Shaping a minibinder for a DUF2007 protein

The target is a DUF2007 domain-containing protein from Robiginitomaculaceae, possibly one domain of a larger chain. Its binding site spans helices and adjoining loops, which an 86-residue minibinder meets with two helices of its own.

Target sequence: MKNILTTNNPATLNFAEAILTEAKIEYFVLDQNMSVLEPGIMIPRRLMVVDEDESAARRQLSLAGMERDLMAV

Starting binder: PPPSPAERAAERALLERLLRLHRINLAATVAKYYQMYLKYRRRAAAAGGGDPEAEEAVRTIARELKEIIEDNAQIGRNIIKKIKQQ

Structure prediction before any mutation:
Amino acid sequence: MKNILTTNNPATLNFAEAILTEAKIEYFVLDQNMSVLEPGIMIPRRLMVVDEDESAARRQLSLAGMERDLMAV
Amino acid sequence: PPPSPAERAAERALLERLLRLHRINLAATVAKYYQMYLKYRRRAAAAGGGDPEAEEAVRTIARELKEIIEDNAQIGRNIIKKIKQQ
Repeated sequence: MKNILTTNNPATLNFAEAILTEAKIEYFVLDQNMSVLEPGIMIPRRLMVVDEDESAARRQLSLAGMERDLMAV
Repeated sequence: PPPSPAERAAERALLERLLRLHRINLAATVAKYYQMYLKYRRRAAAAGGGDPEAEEAVRTIARELKEIIEDNAQIGRNIIKKIKQQ
């Protein structure tokens, strides 16, 4: 598993999820229980993919303008 | 080799679709947070200073809205820059 993006911003995370869903790349979000249920708790969430998908996922998110949001390799 | 005119047109169309998706996603999130902001603002106003939790929620949601808009405005500008490069 690789962490490709960490953000406390729910719009940023939702957009990344939509991009990966359209690209048919399976992803997992860790620590998501807090930000969905309550405003006022912006806790970092980790967007994870399997190792084999890291390059493809990073490429899709970069194309969508999210280069600055990606974890450094 | 450099991309053909057809390849550039396809990438531009993809980027324009991504920009529409980005705008829809951001608008939905902003609308959700703005409705919550109004809820706590009304609750704080009704309490006249007697509800410090509502007052704190108003400040927190306003800060979160600003961060949501600012961070995602940059994503939108990045996509627009890529469209202009086509």

The target's helices present Pro10, Ala11, Phe15, Leu63 and Ala64, while its loops supply Asn8, Asn9 and the stretch from Glu38 to Met42. Every structure and outcome here is a computer prediction, with nothing measured in a lab. All mutations are in the binder.

1. Is binding impaired by leucine 21 to valine, glutamate 64 to valine and isoleucine 79 to methionine? Yes, it is predicted to suffer badly. In the start, Leu21 and Ile79 lie against the target's Phe15, and Glu64 hydrogen bonds to the target backbone at Gly40 and Ile41. The variant cannot be placed reliably, and no one mutation can be blamed.

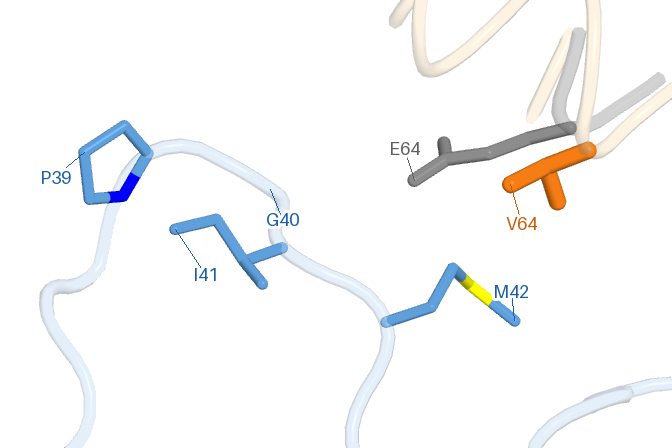
Glutamate 64 to valine beside the target's Pro39 to Met42, with the old side chain gray, the new one orange and target residues blue. Only one of the repeated predictions is pictured each time, with dashes for its possible hydrogen bonds; only those that persist from model to model count as bonds in the text.

2. Would leucine 18 to lysine, leucine 21 to isoleucine and isoleucine 75 to valine likely compromise the binder's hold? Yes, severely, according to the prediction. The original side chains cover a hydrophobic target patch that includes Phe15, Leu63 and Met66. Adding charge while reshaping that cover may spoil the fit, though no dependable bound structure emerges.

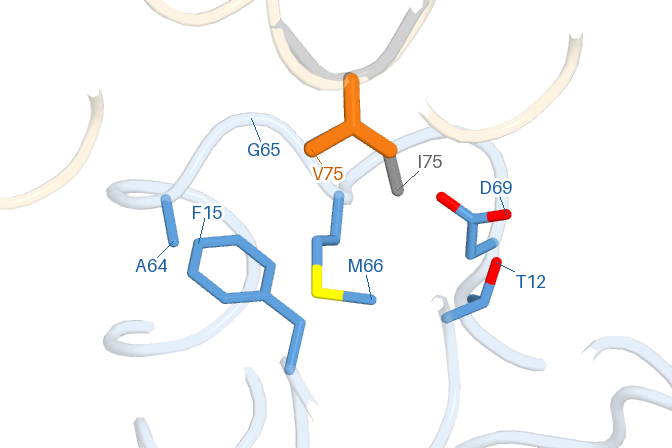
Isoleucine 75 to valine, overlaid on the earlier design's pose, near the target's Phe15 and Met66.

3. Does the variant with threonine 29 to valine and isoleucine 68 to tryptophan show enhanced affinity over the running best? No, predicted affinity is diminished. Val29 still touches the target's Pro10 and Ala11, and Trp68 adds contact with its Asn9. However, the binder's Asp71 and Glu64 lose hydrogen bonds to target Asn9 and Ile41, perhaps displaced by the bulky ring.

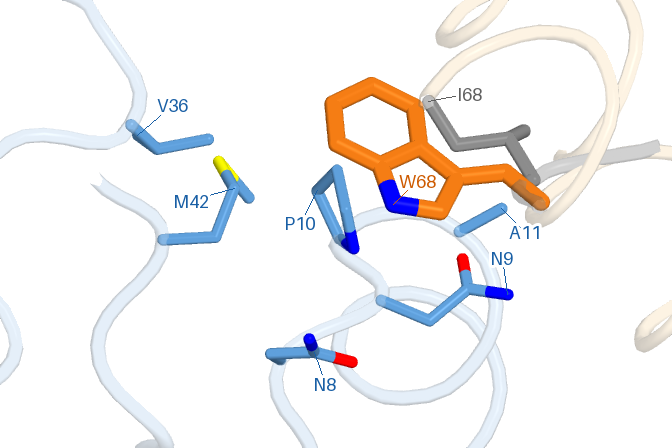
Isoleucine 68 to tryptophan beside the target's Asn9 and Pro10.

4. Is asparagine 72 to leucine expected to increase affinity? No, a decrease is expected. Asn72 hydrogen bonds to the target's Asn9 and Thr12 and rests against its Ala11. Leucine is similar in size but keeps only the Ala11 contact, suggesting that the polar amide is what matters here.

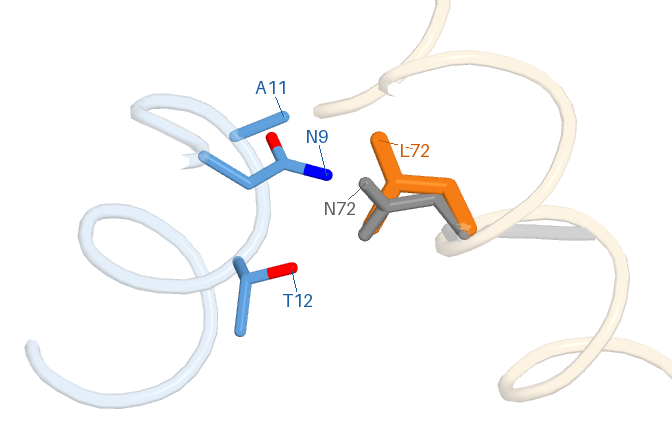
Asparagine 72 to leucine among the target's Asn9, Ala11 and Thr12.

5. Is binding impaired by asparagine 25 to tyrosine? Yes, modelled binding weakens. Asn25 hydrogen bonds to the backbone of the target's Ala11 and nestles against its Asn14 and Phe15. Tyrosine touches Asn14 and Ala18 instead, and is probably too long to reproduce that close fit.

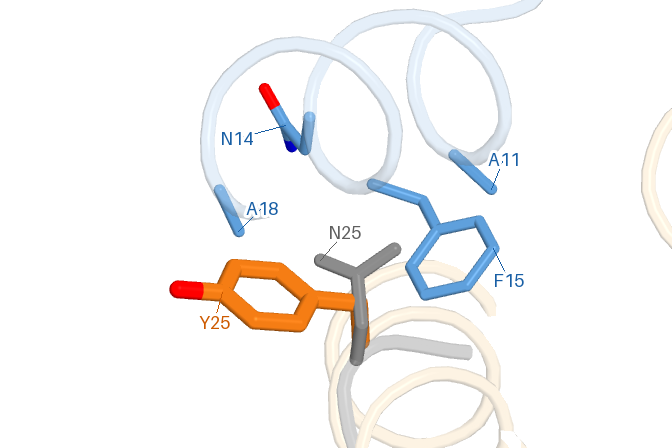
Asparagine 25 to tyrosine near the target's Ala11, Asn14, Phe15 and Ala18.

6. Would histidine 22 to arginine, asparagine 25 to serine and isoleucine 75 to alanine likely loosen the hold? Yes, a much looser hold is predicted, with no convincing docked arrangement. All three original residues touch the target's Phe15, so disturbing the pocket around that ring is a plausible shared cause.

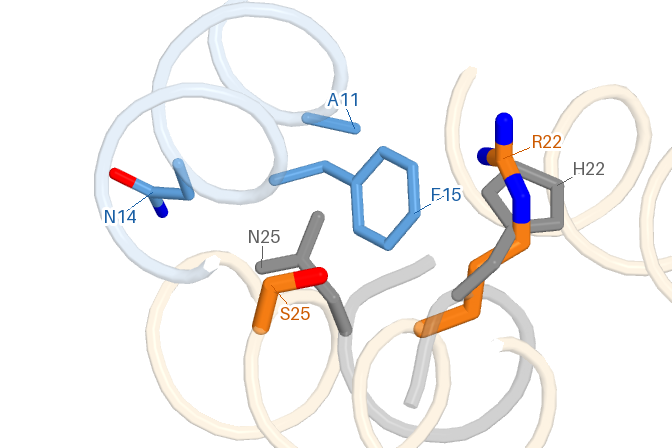
Asparagine 25 to serine and histidine 22 to arginine by the target's Ala11, Asn14 and Phe15.

7. Does the lysine 82 to methionine variant show enhanced affinity? No, computed affinity falls steeply. Lys82 leans on the target's Leu63 and forms a salt bridge with the target's Glu67. Methionine keeps a flexible chain but lacks the charged tip, which may be why the binder's placement becomes uncertain.

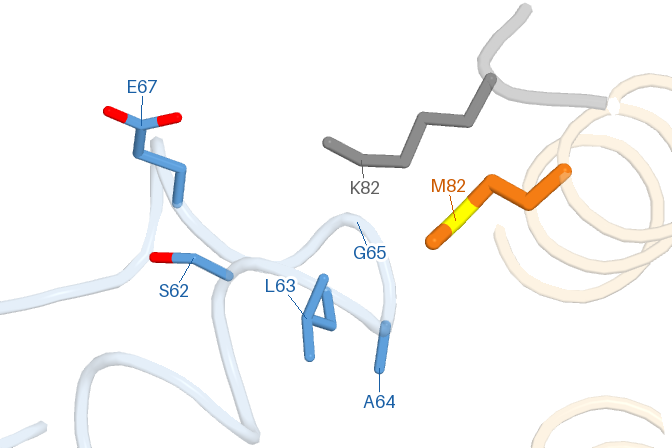
Lysine 82 to methionine near the target's Leu63 and Glu67.

8. Are arginine 17 to methionine and isoleucine 61 to valine expected to increase affinity? No, a large decrease is expected. Arg17 pairs with the target's Glu22, and Ile61 sits against its Pro39. Either the lost charge or the shorter side chain could matter, and there is no trustworthy complex to inspect.

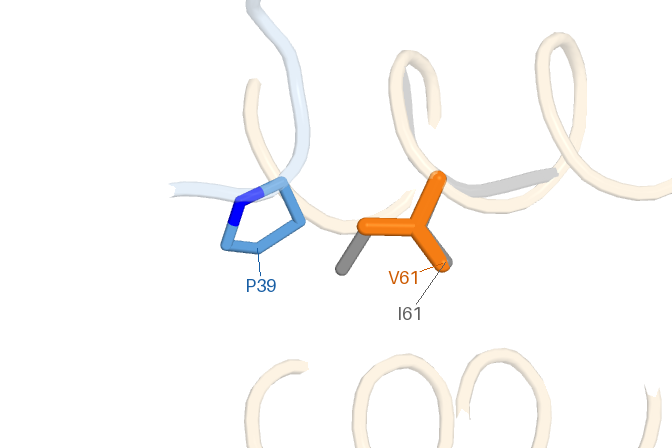
Isoleucine 61 to valine, overlaid on the earlier design's pose, beside the target's Pro39.

9. Is binding impaired by tyrosine 33 to glutamate? Not at all; predicted binding is enhanced, and this becomes the running best. Glu33 keeps tyrosine's contact with the target's Pro10 and also reaches its Ile41, as do the binder's Met36 and Ile61. Binder Thr29 gains a hydrogen bond to target Asn14, though a few other contacts lapse. Removing the ring may let the target's loop settle closer.

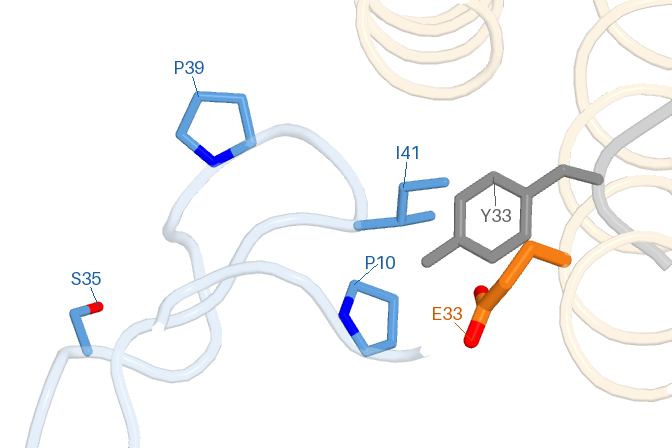
Tyrosine 33 to glutamate near the target's Pro10, Pro39 and Ile41.

10. Would lysine 82 to arginine likely compromise the hold? Yes, the modelled hold is far weaker. Arginine touches the target's Leu63 and hydrogen bonds to its Ser62 backbone, but gives up the salt bridge to target Glu67. Positive charge alone seems insufficient, so lysine's shape may count too.

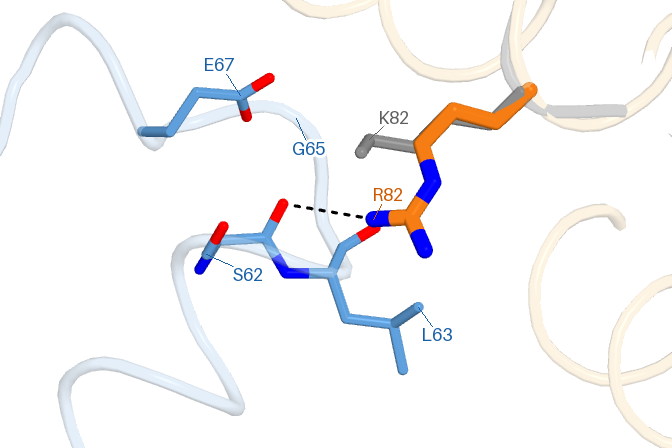
Lysine 82 to arginine beside the target's Ser62, Leu63 and Glu67.

11. Does the variant with glutamate 33 to tyrosine and glutamate 56 to arginine improve on the running best? No, predicted affinity drops. Neither residue at binder position 56 holds a lasting target contact. Tyr33 touches the target's Pro10 and Ile41, but the binder's Thr29 and Ile61 lose their recently gained contacts, consistent with the earlier preference for glutamate at 33.

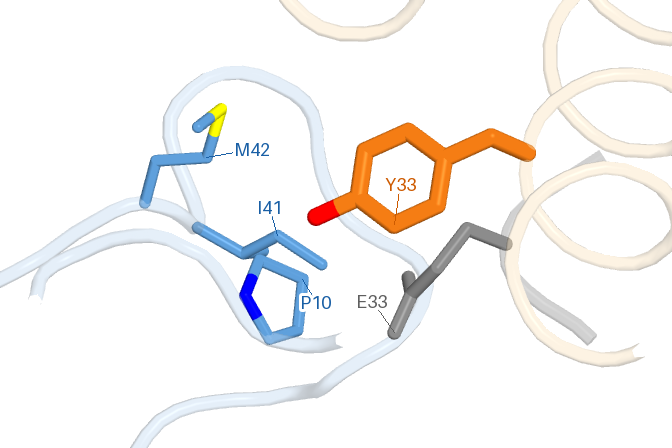
Glutamate 33 to tyrosine near the target's Pro10, Ile41 and Met42.

12. Are leucine 18 to threonine, glutamate 67 to glutamine and glutamine 74 to arginine expected to raise affinity? No, little change is expected, and the running best stands. Thr18 trades the target's Leu63 for its Phe15, Gln67 hydrogen bonds to its Asn8, and Arg74 pairs with its Asp69. Contacts lost by the binder's Thr29, Glu33 and Met36 may offset those gains.

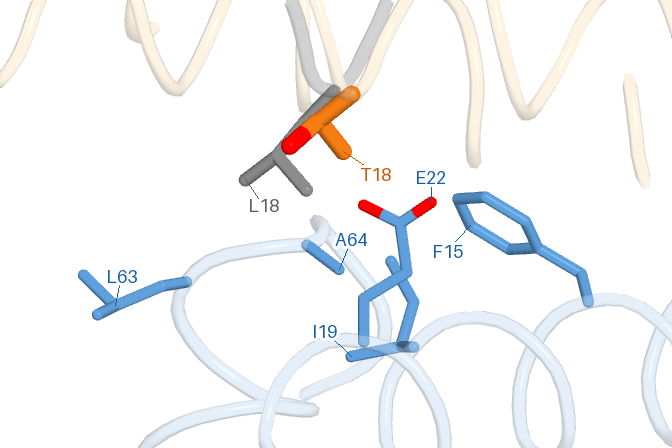
Leucine 18 to threonine near the target's Phe15, Leu63 and Ala64.

13. Is binding impaired by leucine 18 to threonine, glutamate 56 to arginine and glutamate 64 to alanine? No, computed binding improves, and all three carry forward. Thr18 retains contact with the target's Ala64, and Arg56 only grazes its Glu38. The binder's new Ala64 gives up backbone hydrogen bonds and touches just target Met42, while binder Tyr40 and Thr60 gain contacts along that loop. A smaller residue may allow closer packing, but the mutations' contributions cannot be separated.

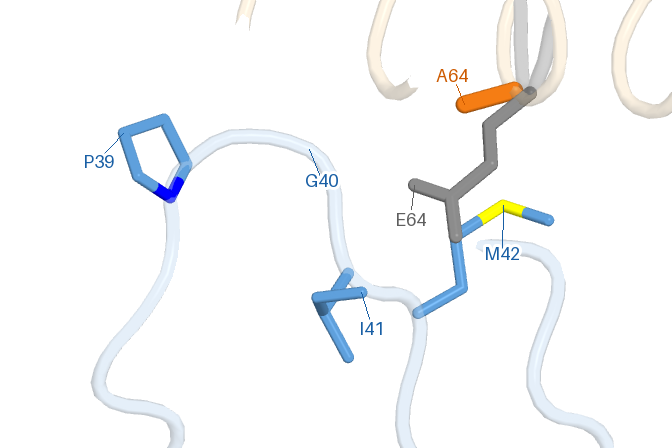
Glutamate 64 to alanine against the target's loop from Pro39 to Met42.

14. Would lysine 82 to leucine likely weaken the hold? Yes, a large loss is predicted, and the binder finds no reliable position. Leucine could in principle suit the target's Leu63, but it cannot replace lysine's salt bridge to target Glu67.

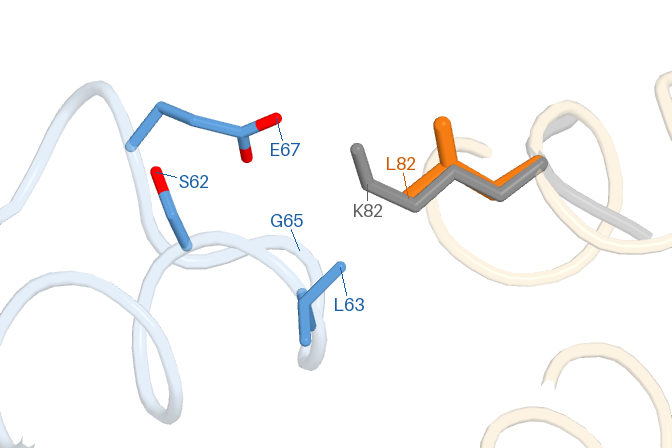
Lysine 82 to leucine, overlaid on the earlier design's pose, near the target's Leu63 and Glu67.

15. Does the variant with glutamate 11 to isoleucine and alanine 64 to tryptophan show enhanced affinity? No, modelled affinity is greatly diminished. Binder position 11 makes no consistent target contact either way. Trp64 reaches the target's Ile41 as well as its Met42, but the binder's Ala57, Thr60 and Ile61 lose contacts with that loop, which suggests crowding.

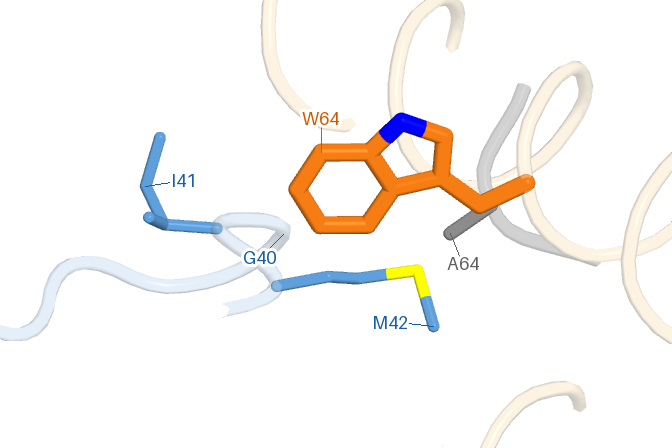
Alanine 64 to tryptophan beside the target's Gly40, Ile41 and Met42.

16. Are glutamate 67 to glutamine and glutamine 74 to arginine expected to increase affinity? Yes, an increase is expected, and both join the running best. Gln67 keeps glutamate's contacts with the target's Asn9 and Met42 and adds a hydrogen bond to its Asn8. Previously unengaged, position 74 now forms a salt bridge with target Asp69. This pair brought no net gain as part of variant 12, so the surrounding mutations appear to matter.

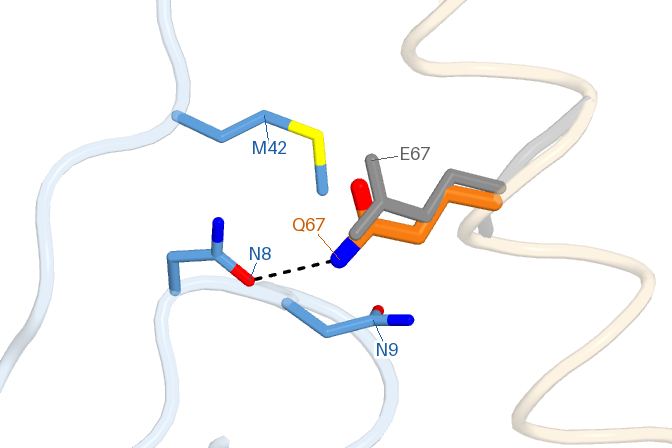
Glutamate 67 to glutamine near the target's Asn8, Asn9 and Met42.

17. Is binding impaired by tyrosine 40 to methionine, isoleucine 68 to glutamine and asparagine 72 to tyrosine? Yes, heavily in the prediction, which yields no credible complex. Tyr40 and Ile68 rest on the target's Pro39 and Pro10, respectively. Losing Asn72's hydrogen bonds probably contributes, as variant 4 suggests, but all three mutations may play a part.

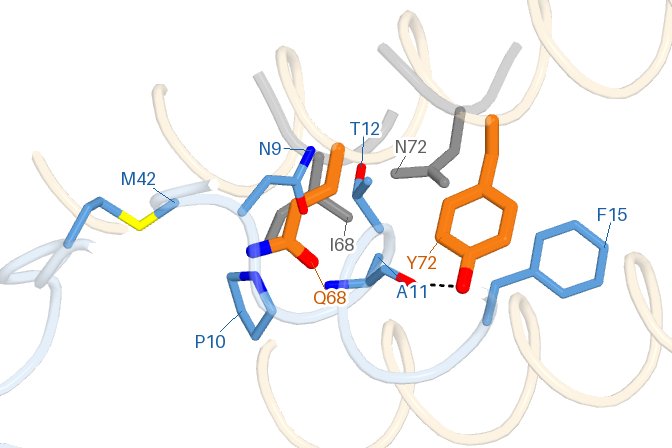
Isoleucine 68 to glutamine and asparagine 72 to tyrosine by the target's Asn9, Pro10 and Thr12.

18. Would isoleucine 75 to glutamine likely compromise the hold? Yes, the computed hold weakens sharply. Ile75 fits against the target's Phe15 and Met66, which glutamine merely brushes. Other interactions also lapse, including the bond from binder Asn72 to target Thr12. A polar amide seems poorly suited to this hydrophobic spot.

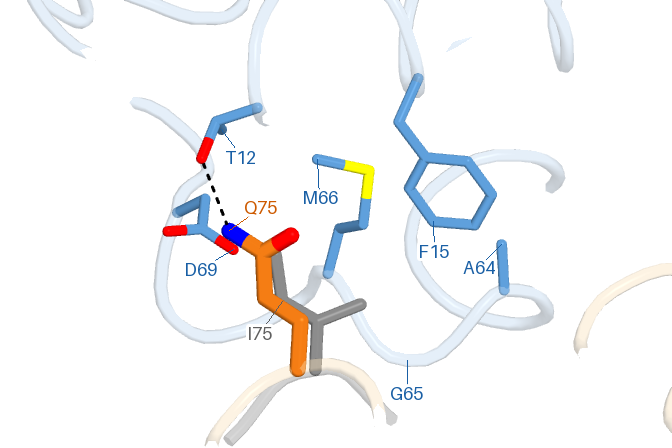
Isoleucine 75 to glutamine among the target's Thr12, Phe15, Met66 and Asp69.

The best design overall is variant 16, predicted to bind far better than the start. It carries Thr18, Glu33, Arg56, Ala64, Gln67 and Arg74.

Final binder: PPPSPAERAAERALLERTLRLHRINLAATVAKEYQMYLKYRRRAAAAGGGDPEAERAVRTIARALKQIIEDNARIGRNIIKKIKQQ

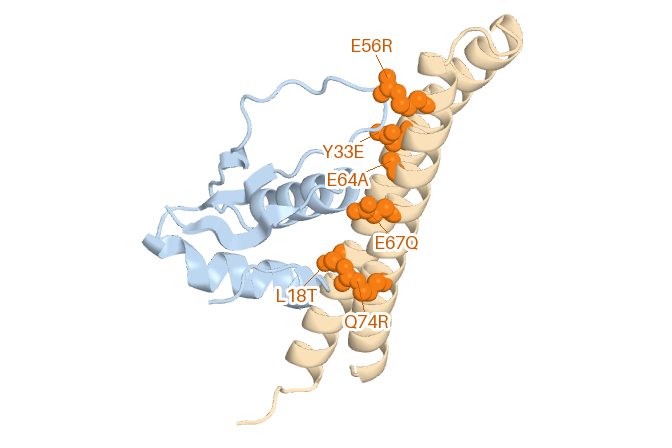
The final complex, with the target pale blue, the binder pale orange and side chains that differ from the start as orange spheres.

The predictions favor a binder that encloses the target's Phe15, here with Thr18, Leu21, His22, Ile75 and Ile79, with the clearest case for a hydrophobic side chain at 75. Beside that patch, they favor compact amides at binder positions 25 and 72, hydrogen bonding to the target's Ala11 backbone, Asn9 and Thr12. Lysine at 82 beats every replacement tried, although its salt bridge is absent from the final model and may not be the whole explanation.

Near the target's Pro39 to Met42 loop, glutamate is preferred to tyrosine at binder position 33, perhaps indirectly, since it keeps no steady contact in the final complex. A small residue at 64, glutamine at 67, and arginines at 56 and 74 facing the target's Glu38 and Asp69 are favored as parts of combinations. The predictions argue against large aromatic rings at binder positions 25, 64 and 68, a polar residue at 75, and giving up the amide at 72 or the lysine at 82.